# Antibody side chains on a charged face of a RidA family protein

The site on this bacterial RidA family protein posed a problem of charge matching. Acidic and basic side chains lay close together on a mostly helical surface, so a group that suited one residue risked repelling its neighbor.

Target sequence: MSSSQHPYSLAFEKDGVVYISGATSIDYATHQPVEGDAQAVDAALDEVERRLRSVGLELRHIVKATYFLVDLGLREHANRQFETRFQDPRPARTVVGVAANPYGGKCVIDVIAHR

Starting antibody Fv: VH: QVQLQQSGADLVRPGASVKLSCTASGFTITESSIHWVKQRPEQGLEWIGRIYPEDGDTKYAPKFQDKATLTADTSSNTAYLQLSSLTSEDTAVYYCGRDFNLDSWGQGTTLTVSS VL: DIVMTQSQKLMSTSVGDRVSITCKASQIVNKYVAWYQQKPGQSPKPLIYLASTRFTGVPDRFTGSGSGTDFTLTINNVQSDDLADYFCLQFLSSVLTFGAGTKLELK

All structures were predicted, and every binding outcome came from scoring those models rather than from experiment. Antibody residues are marked HC (heavy chain) or LC (light chain) and numbered sequentially along each chain; unmarked residues belong to the target. Each step was compared with the working design, the best found up to that point.

## HC CDR3 and the neighboring LC CDR3

HC Asn101→Tyr was strongly disfavored by the calculation and was dropped. The asparagine had packed against Thr84, whereas the variant could not be placed on the target reliably. The position may lack room for an aromatic ring.

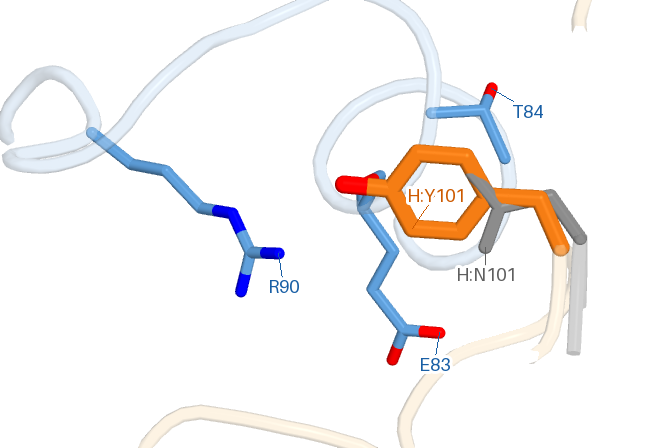
HC Asn101→Tyr near Glu83, Thr84 and Arg90, with the old side chain in gray, the new one in orange and target residues in blue. These views use one predicted model apiece and draw its polar contacts as dashes; a bond that most other predictions lack is treated as absent in the text.

HC Asp99→Asn + HC Phe100→Trp was predicted to bind better and became the working design. The aspartate had formed a salt bridge with Arg90 but lay close to the like charge of Glu83. Asparagine gave up both interactions while still packing against Glu83. Tryptophan kept the phenylalanine's contacts with Glu76 and Arg80 and its backbone hydrogen bond to Glu83, though HC Tyr52 lost a hydrogen bond to that glutamate. Relief of repulsion and a broader ring were both plausible benefits, but this step could not separate them.

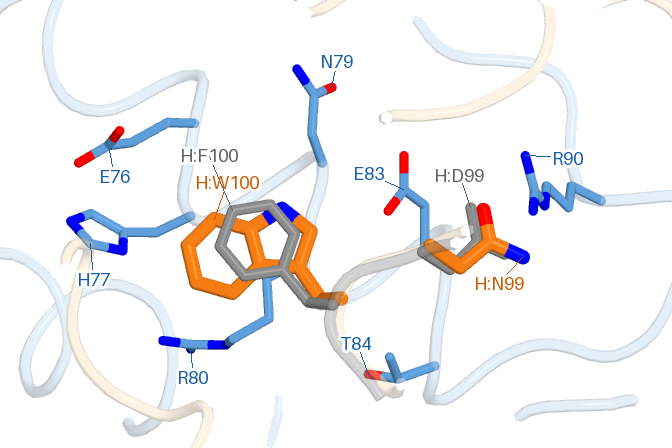
HC Asp99→Asn + HC Phe100→Trp with Glu76, Arg80, Glu83 and Arg90.

With LC Phe91→Ile, the modelled interface deteriorated, so phenylalanine stayed. Isoleucine still touched Thr84 but exchanged packing against Arg80 for a backbone hydrogen bond. A branched aliphatic group probably covered the arginine less well than a flat ring.

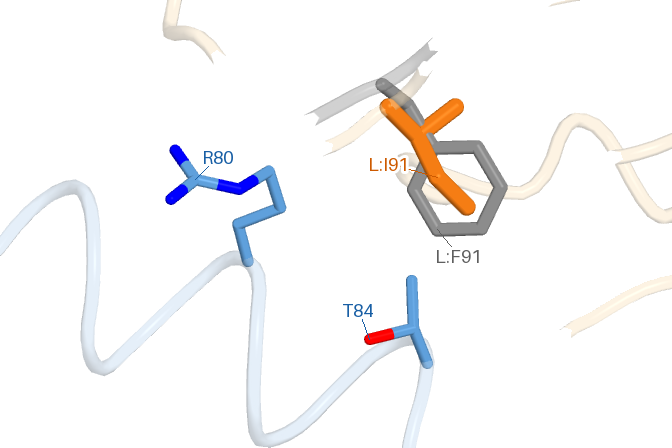
LC Phe91→Ile beside Arg80 and Thr84.

HC Asn99→Tyr was predicted to bind far worse and was discarded. Tyrosine retained packing against Glu83, added packing against Arg90, and hydrogen-bonded to Asp88 and Arg90. Elsewhere, however, the links from HC Glu31 to Arg90, LC Asn30 to Asp42 and LC Lys31 to Asp46 disappeared. Losses on both chains suggested that accommodating the ring had shifted the whole antibody.

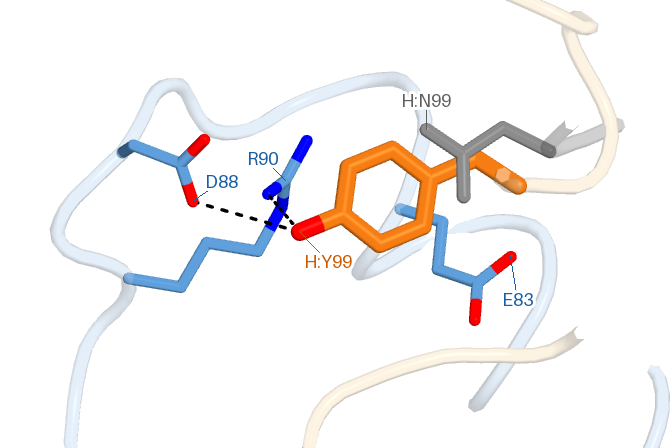
HC Asn99→Tyr with Glu83, Asp88 and Arg90.

## The CDR1 loops

HC Ser32→Val + HC Ser33→Thr left predicted binding about the same and was not adopted. HC position 32 only grazed Glu83 and Arg90 with either side chain. Threonine preserved the hydroxyl at HC position 33, along with both the backbone and side-chain hydrogen bonds to Glu83.

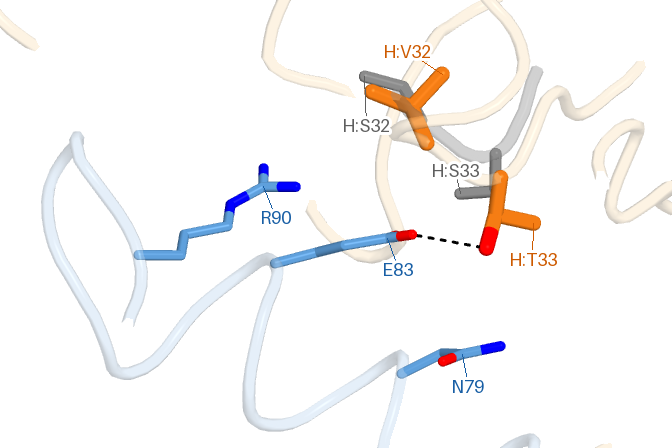
HC Ser32→Val + HC Ser33→Thr near Asn79, Glu83 and Arg90.

LC Tyr32→Asn improved the modelled interface and was carried forward. Tyrosine had hydrogen-bonded to Asp42 and Arg85 and packed against both, as well as Arg80. The smaller asparagine hydrogen-bonded to Asp42 and Arg80, a pairing suited to an amide that can both donate and accept. LC Lys31 meanwhile lost its salt bridge with Asp46 but also its proximity to the like-charged Arg85, which may have contributed to the gain.

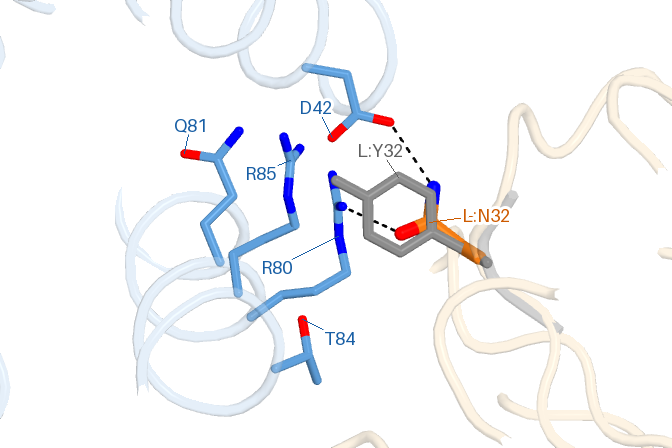
LC Tyr32→Asn among Asp42, Arg80 and Arg85.

The calculation was essentially indifferent to HC Ser33→Gly, and serine was retained. Glycine lost the side-chain hydrogen bond to Glu83 but kept the backbone one, while HC Tyr52 gained packing against Glu83 and HC Trp100 against His77. The hydroxyl therefore appeared dispensable, perhaps because neighbors compensated.

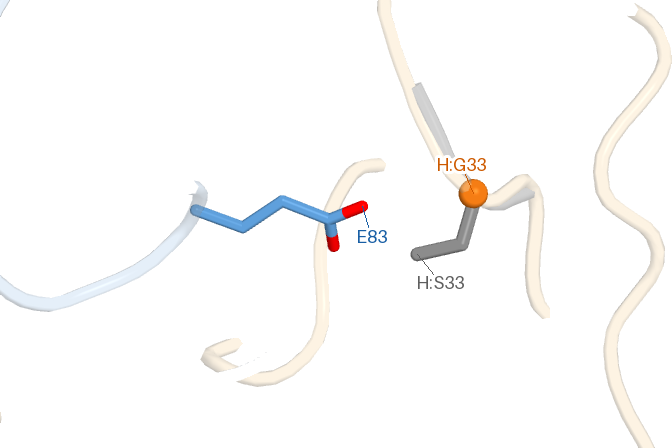
HC Ser33→Gly beside Glu83.

## Contacts around the target's Arg80

HC Trp100→Glu + LC Ile28→Leu was heavily disfavored by the calculation and was rejected. No dependable binding arrangement emerged. LC Ile28 had made only marginal contact with Gln39, whereas the tryptophan had packed against Glu76 and Arg80. Replacing that ring with an acid near Glu76 and Glu83 was the likelier cause, although neither mutation was tested alone.

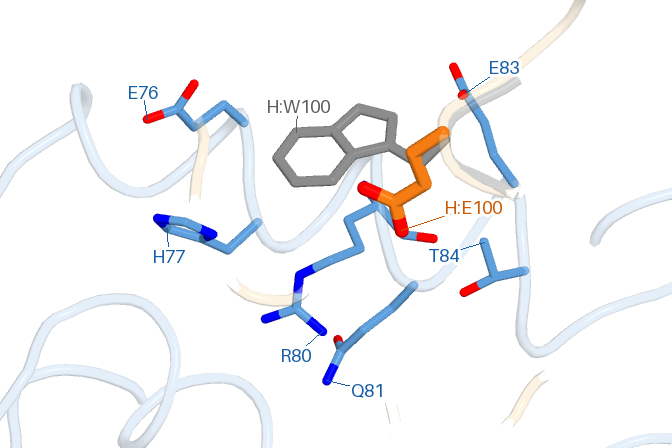
HC Trp100→Glu, overlaid on the earlier design's pose, with Glu76, Arg80 and Glu83.

LC Phe91→Tyr was predicted to bind worse and was set aside. Both rings packed against Arg80 and Thr84, and the added hydroxyl found no hydrogen-bond partner on the target. The contacts did not explain the decline.

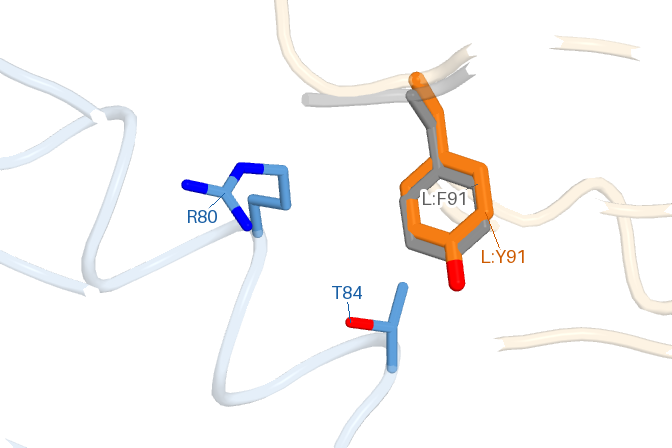
LC Phe91→Tyr with Arg80 and Thr84.

The calculation favored LC Leu92→Ser, which joined the working design. Leucine had packed against Ala38 and made a backbone hydrogen bond to Arg80; serine merely brushed these residues, Gln39 and His77. HC Tyr52 gained packing against Glu83 and LC Ile28 a backbone hydrogen bond to Gln39, while HC Asn99 lost a hydrogen bond it had formed with Arg90 in the preceding model. Removing bulk may have let the surrounding loops settle more closely.

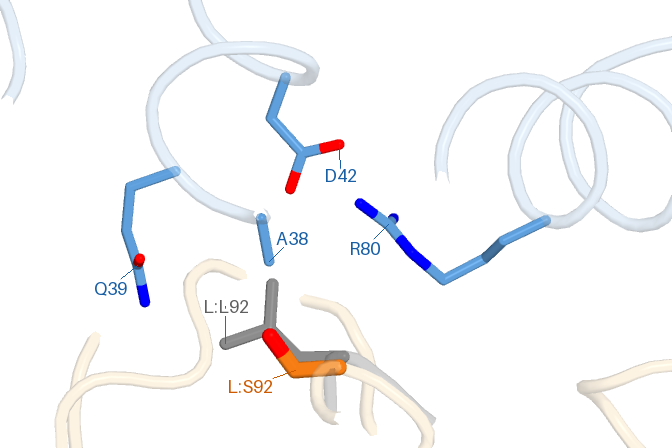
LC Leu92→Ser near Ala38, Gln39 and Arg80.

The modelled interface deteriorated with HC Trp100→Tyr, and tryptophan was kept. Tyrosine maintained packing against Arg80 and the backbone hydrogen bond to Glu83 but no longer packed against Glu76. The larger indole seemed better able to span both residues, although the original phenylalanine had also reached them, so size was probably not the whole explanation.

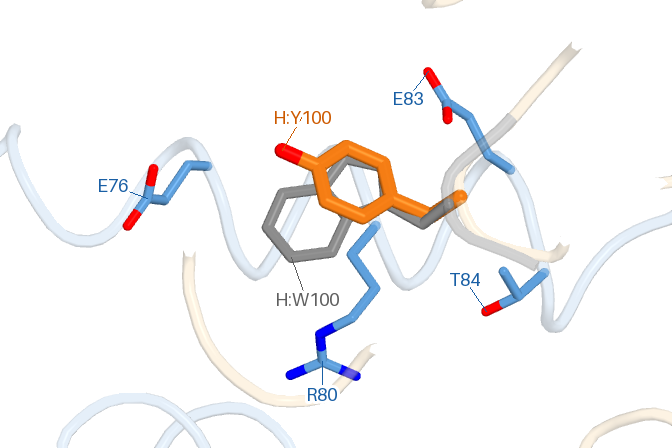
HC Trp100→Tyr with Glu76, Arg80 and Glu83.

LC Tyr49→Leu + LC Phe91→Trp was disfavored by the calculation and went no further. The framework tyrosine had lightly touched Thr84 and Gln87, and leucine made no consistent contact. Tryptophan kept the packing against Arg80 and Thr84 and added hydrogen bonds to both. Despite these and other gains, HC Tyr52 lost its contact with Asn79, HC Asp55 with Arg75, and HC Trp100 with Glu76. The antibody may have tilted away from that end of the helix, through either mutation or both.

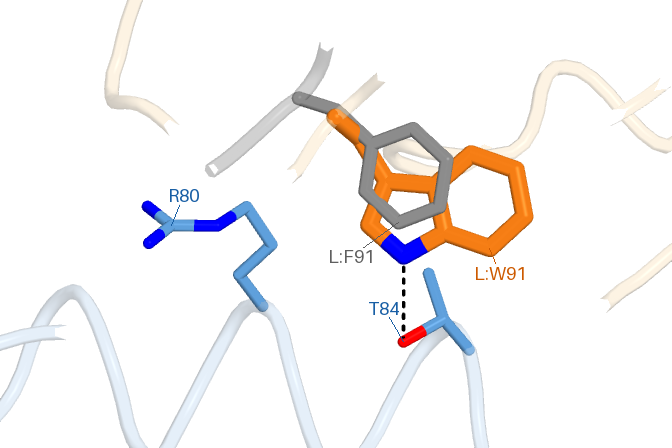
LC Phe91→Trp beside Arg80 and Thr84.

## Along the helix from Glu76 to Thr84

HC Ser33→Asp was predicted to bind much worse and was not kept. Serine had hydrogen-bonded to Glu83 through backbone and side chain, but the variant yielded no trustworthy model of the complex. Since threonine and glycine had been tolerated, repulsion from Glu83 was a more likely cause than loss of the hydroxyl.

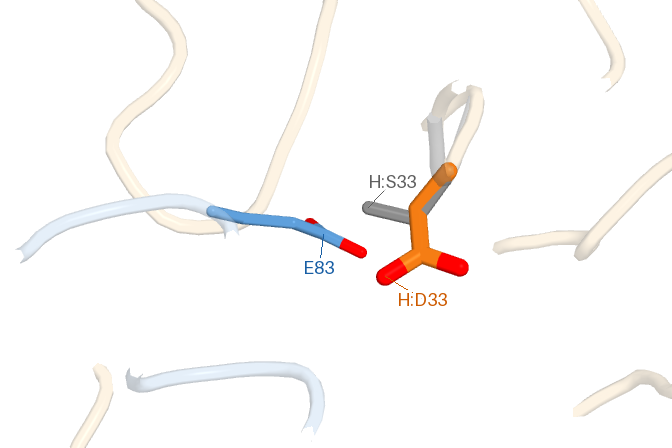
HC Ser33→Asp, overlaid on the earlier design's pose, beside Glu83.

LC Phe91→Tyr, now alongside LC Ser92, left the modelled interface about as good as before and was not adopted. Packing against Arg80 and Thr84 was again unchanged. The earlier penalty may thus have depended on the neighboring residue, but tyrosine offered no advantage in either setting.

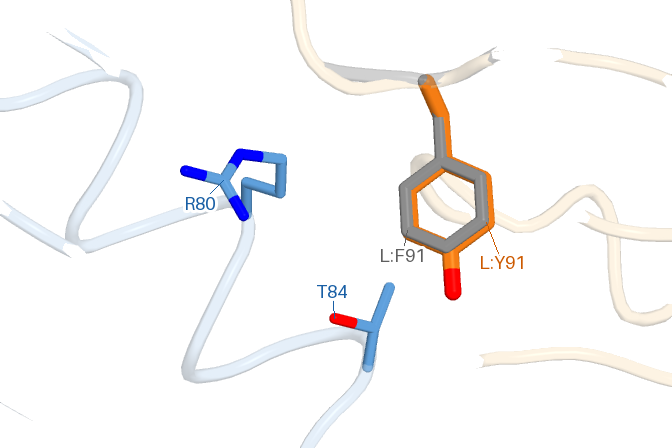
LC Phe91→Tyr with Arg80 and Thr84.

HC Asn99→Asp + HC Asn101→Ser caused a large deterioration in the modelled interface and was discarded. Aspartate restored the Arg90 salt bridge together with the like-charge clash at Glu83. Serine scarcely reached Thr84, where asparagine had packed, and HC Lys59 lost a salt bridge with Glu76. Repulsion and lost packing could each have contributed.

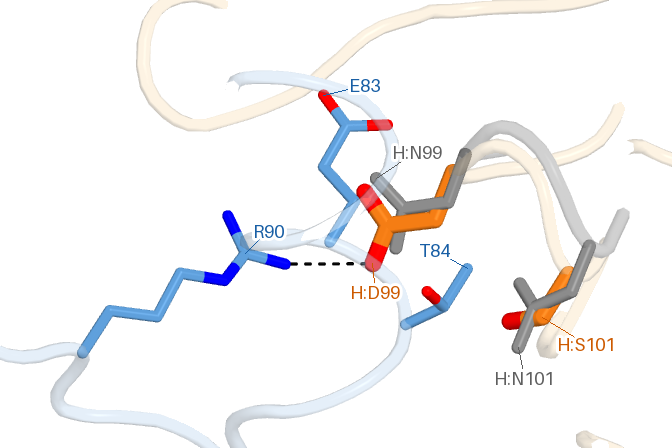
HC Asn99→Asp + HC Asn101→Ser near Glu83, Thr84 and Arg90.

HC Arg50→Asn was strongly disfavored by the calculation, leaving the working design unchanged. Arginine had formed a salt bridge with Glu76, whereas the shorter, neutral asparagine made no lasting target contact. Both reach and positive charge probably mattered here.

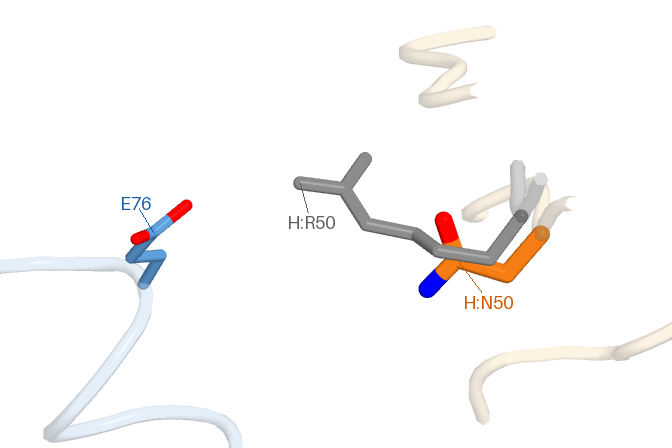
HC Arg50→Asn beside Glu76.

## What the target wanted from a binder

The best design carried HC Asp99→Asn + HC Phe100→Trp + LC Tyr32→Asn + LC Leu92→Ser. It was predicted to bind far better than the starting antibody, with a confidently modelled interface.

Final design: VH: QVQLQQSGADLVRPGASVKLSCTASGFTITESSIHWVKQRPEQGLEWIGRIYPEDGDTKYAPKFQDKATLTADTSSNTAYLQLSSLTSEDTAVYYCGRNWNLDSWGQGTTLTVSS VL: DIVMTQSQKLMSTSVGDRVSITCKASQIVNKNVAWYQQKPGQSPKPLIYLASTRFTGVPDRFTGSGSGTDFTLTINNVQSDDLADYFCLQFSSSVLTFGAGTKLELK

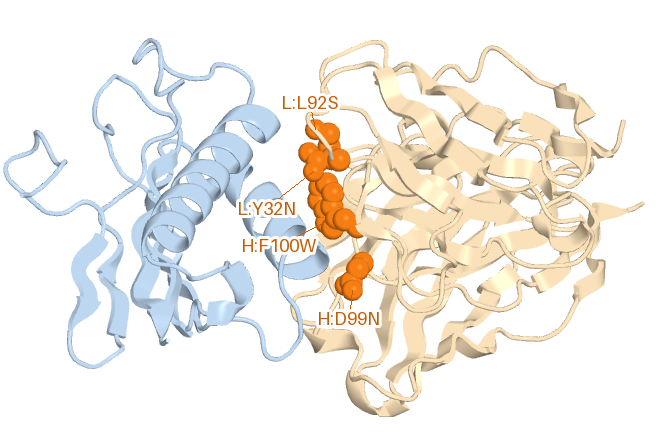
The final complex, with the target in pale blue, the antibody in pale orange and side chains that differ from the start as orange spheres.

The predictions favored aromatic packing around Arg80, with tryptophan at HC 100 extending to Glu76 and phenylalanine at LC 91 covering Thr84. Glu76 called for a long, positive partner at HC 50, accompanied in the final model by HC Lys59 and LC Ser94. Around Glu83 and Thr84, compact neutral residues fared best: serine, threonine or glycine at HC 33, and asparagine at HC 99 and HC 101. Toward Ala38 and Asp42, the preference was for small polar groups, with an amide at LC 32 bridging Asp42 and Arg80 and serine at LC 92.

The calculations argued against acids near Glu83, even where a salt bridge to Arg90 was available, and against bulky rings at HC 99 or HC 101. Extra local hydrogen bonds brought no predicted benefit when established contacts elsewhere were lost.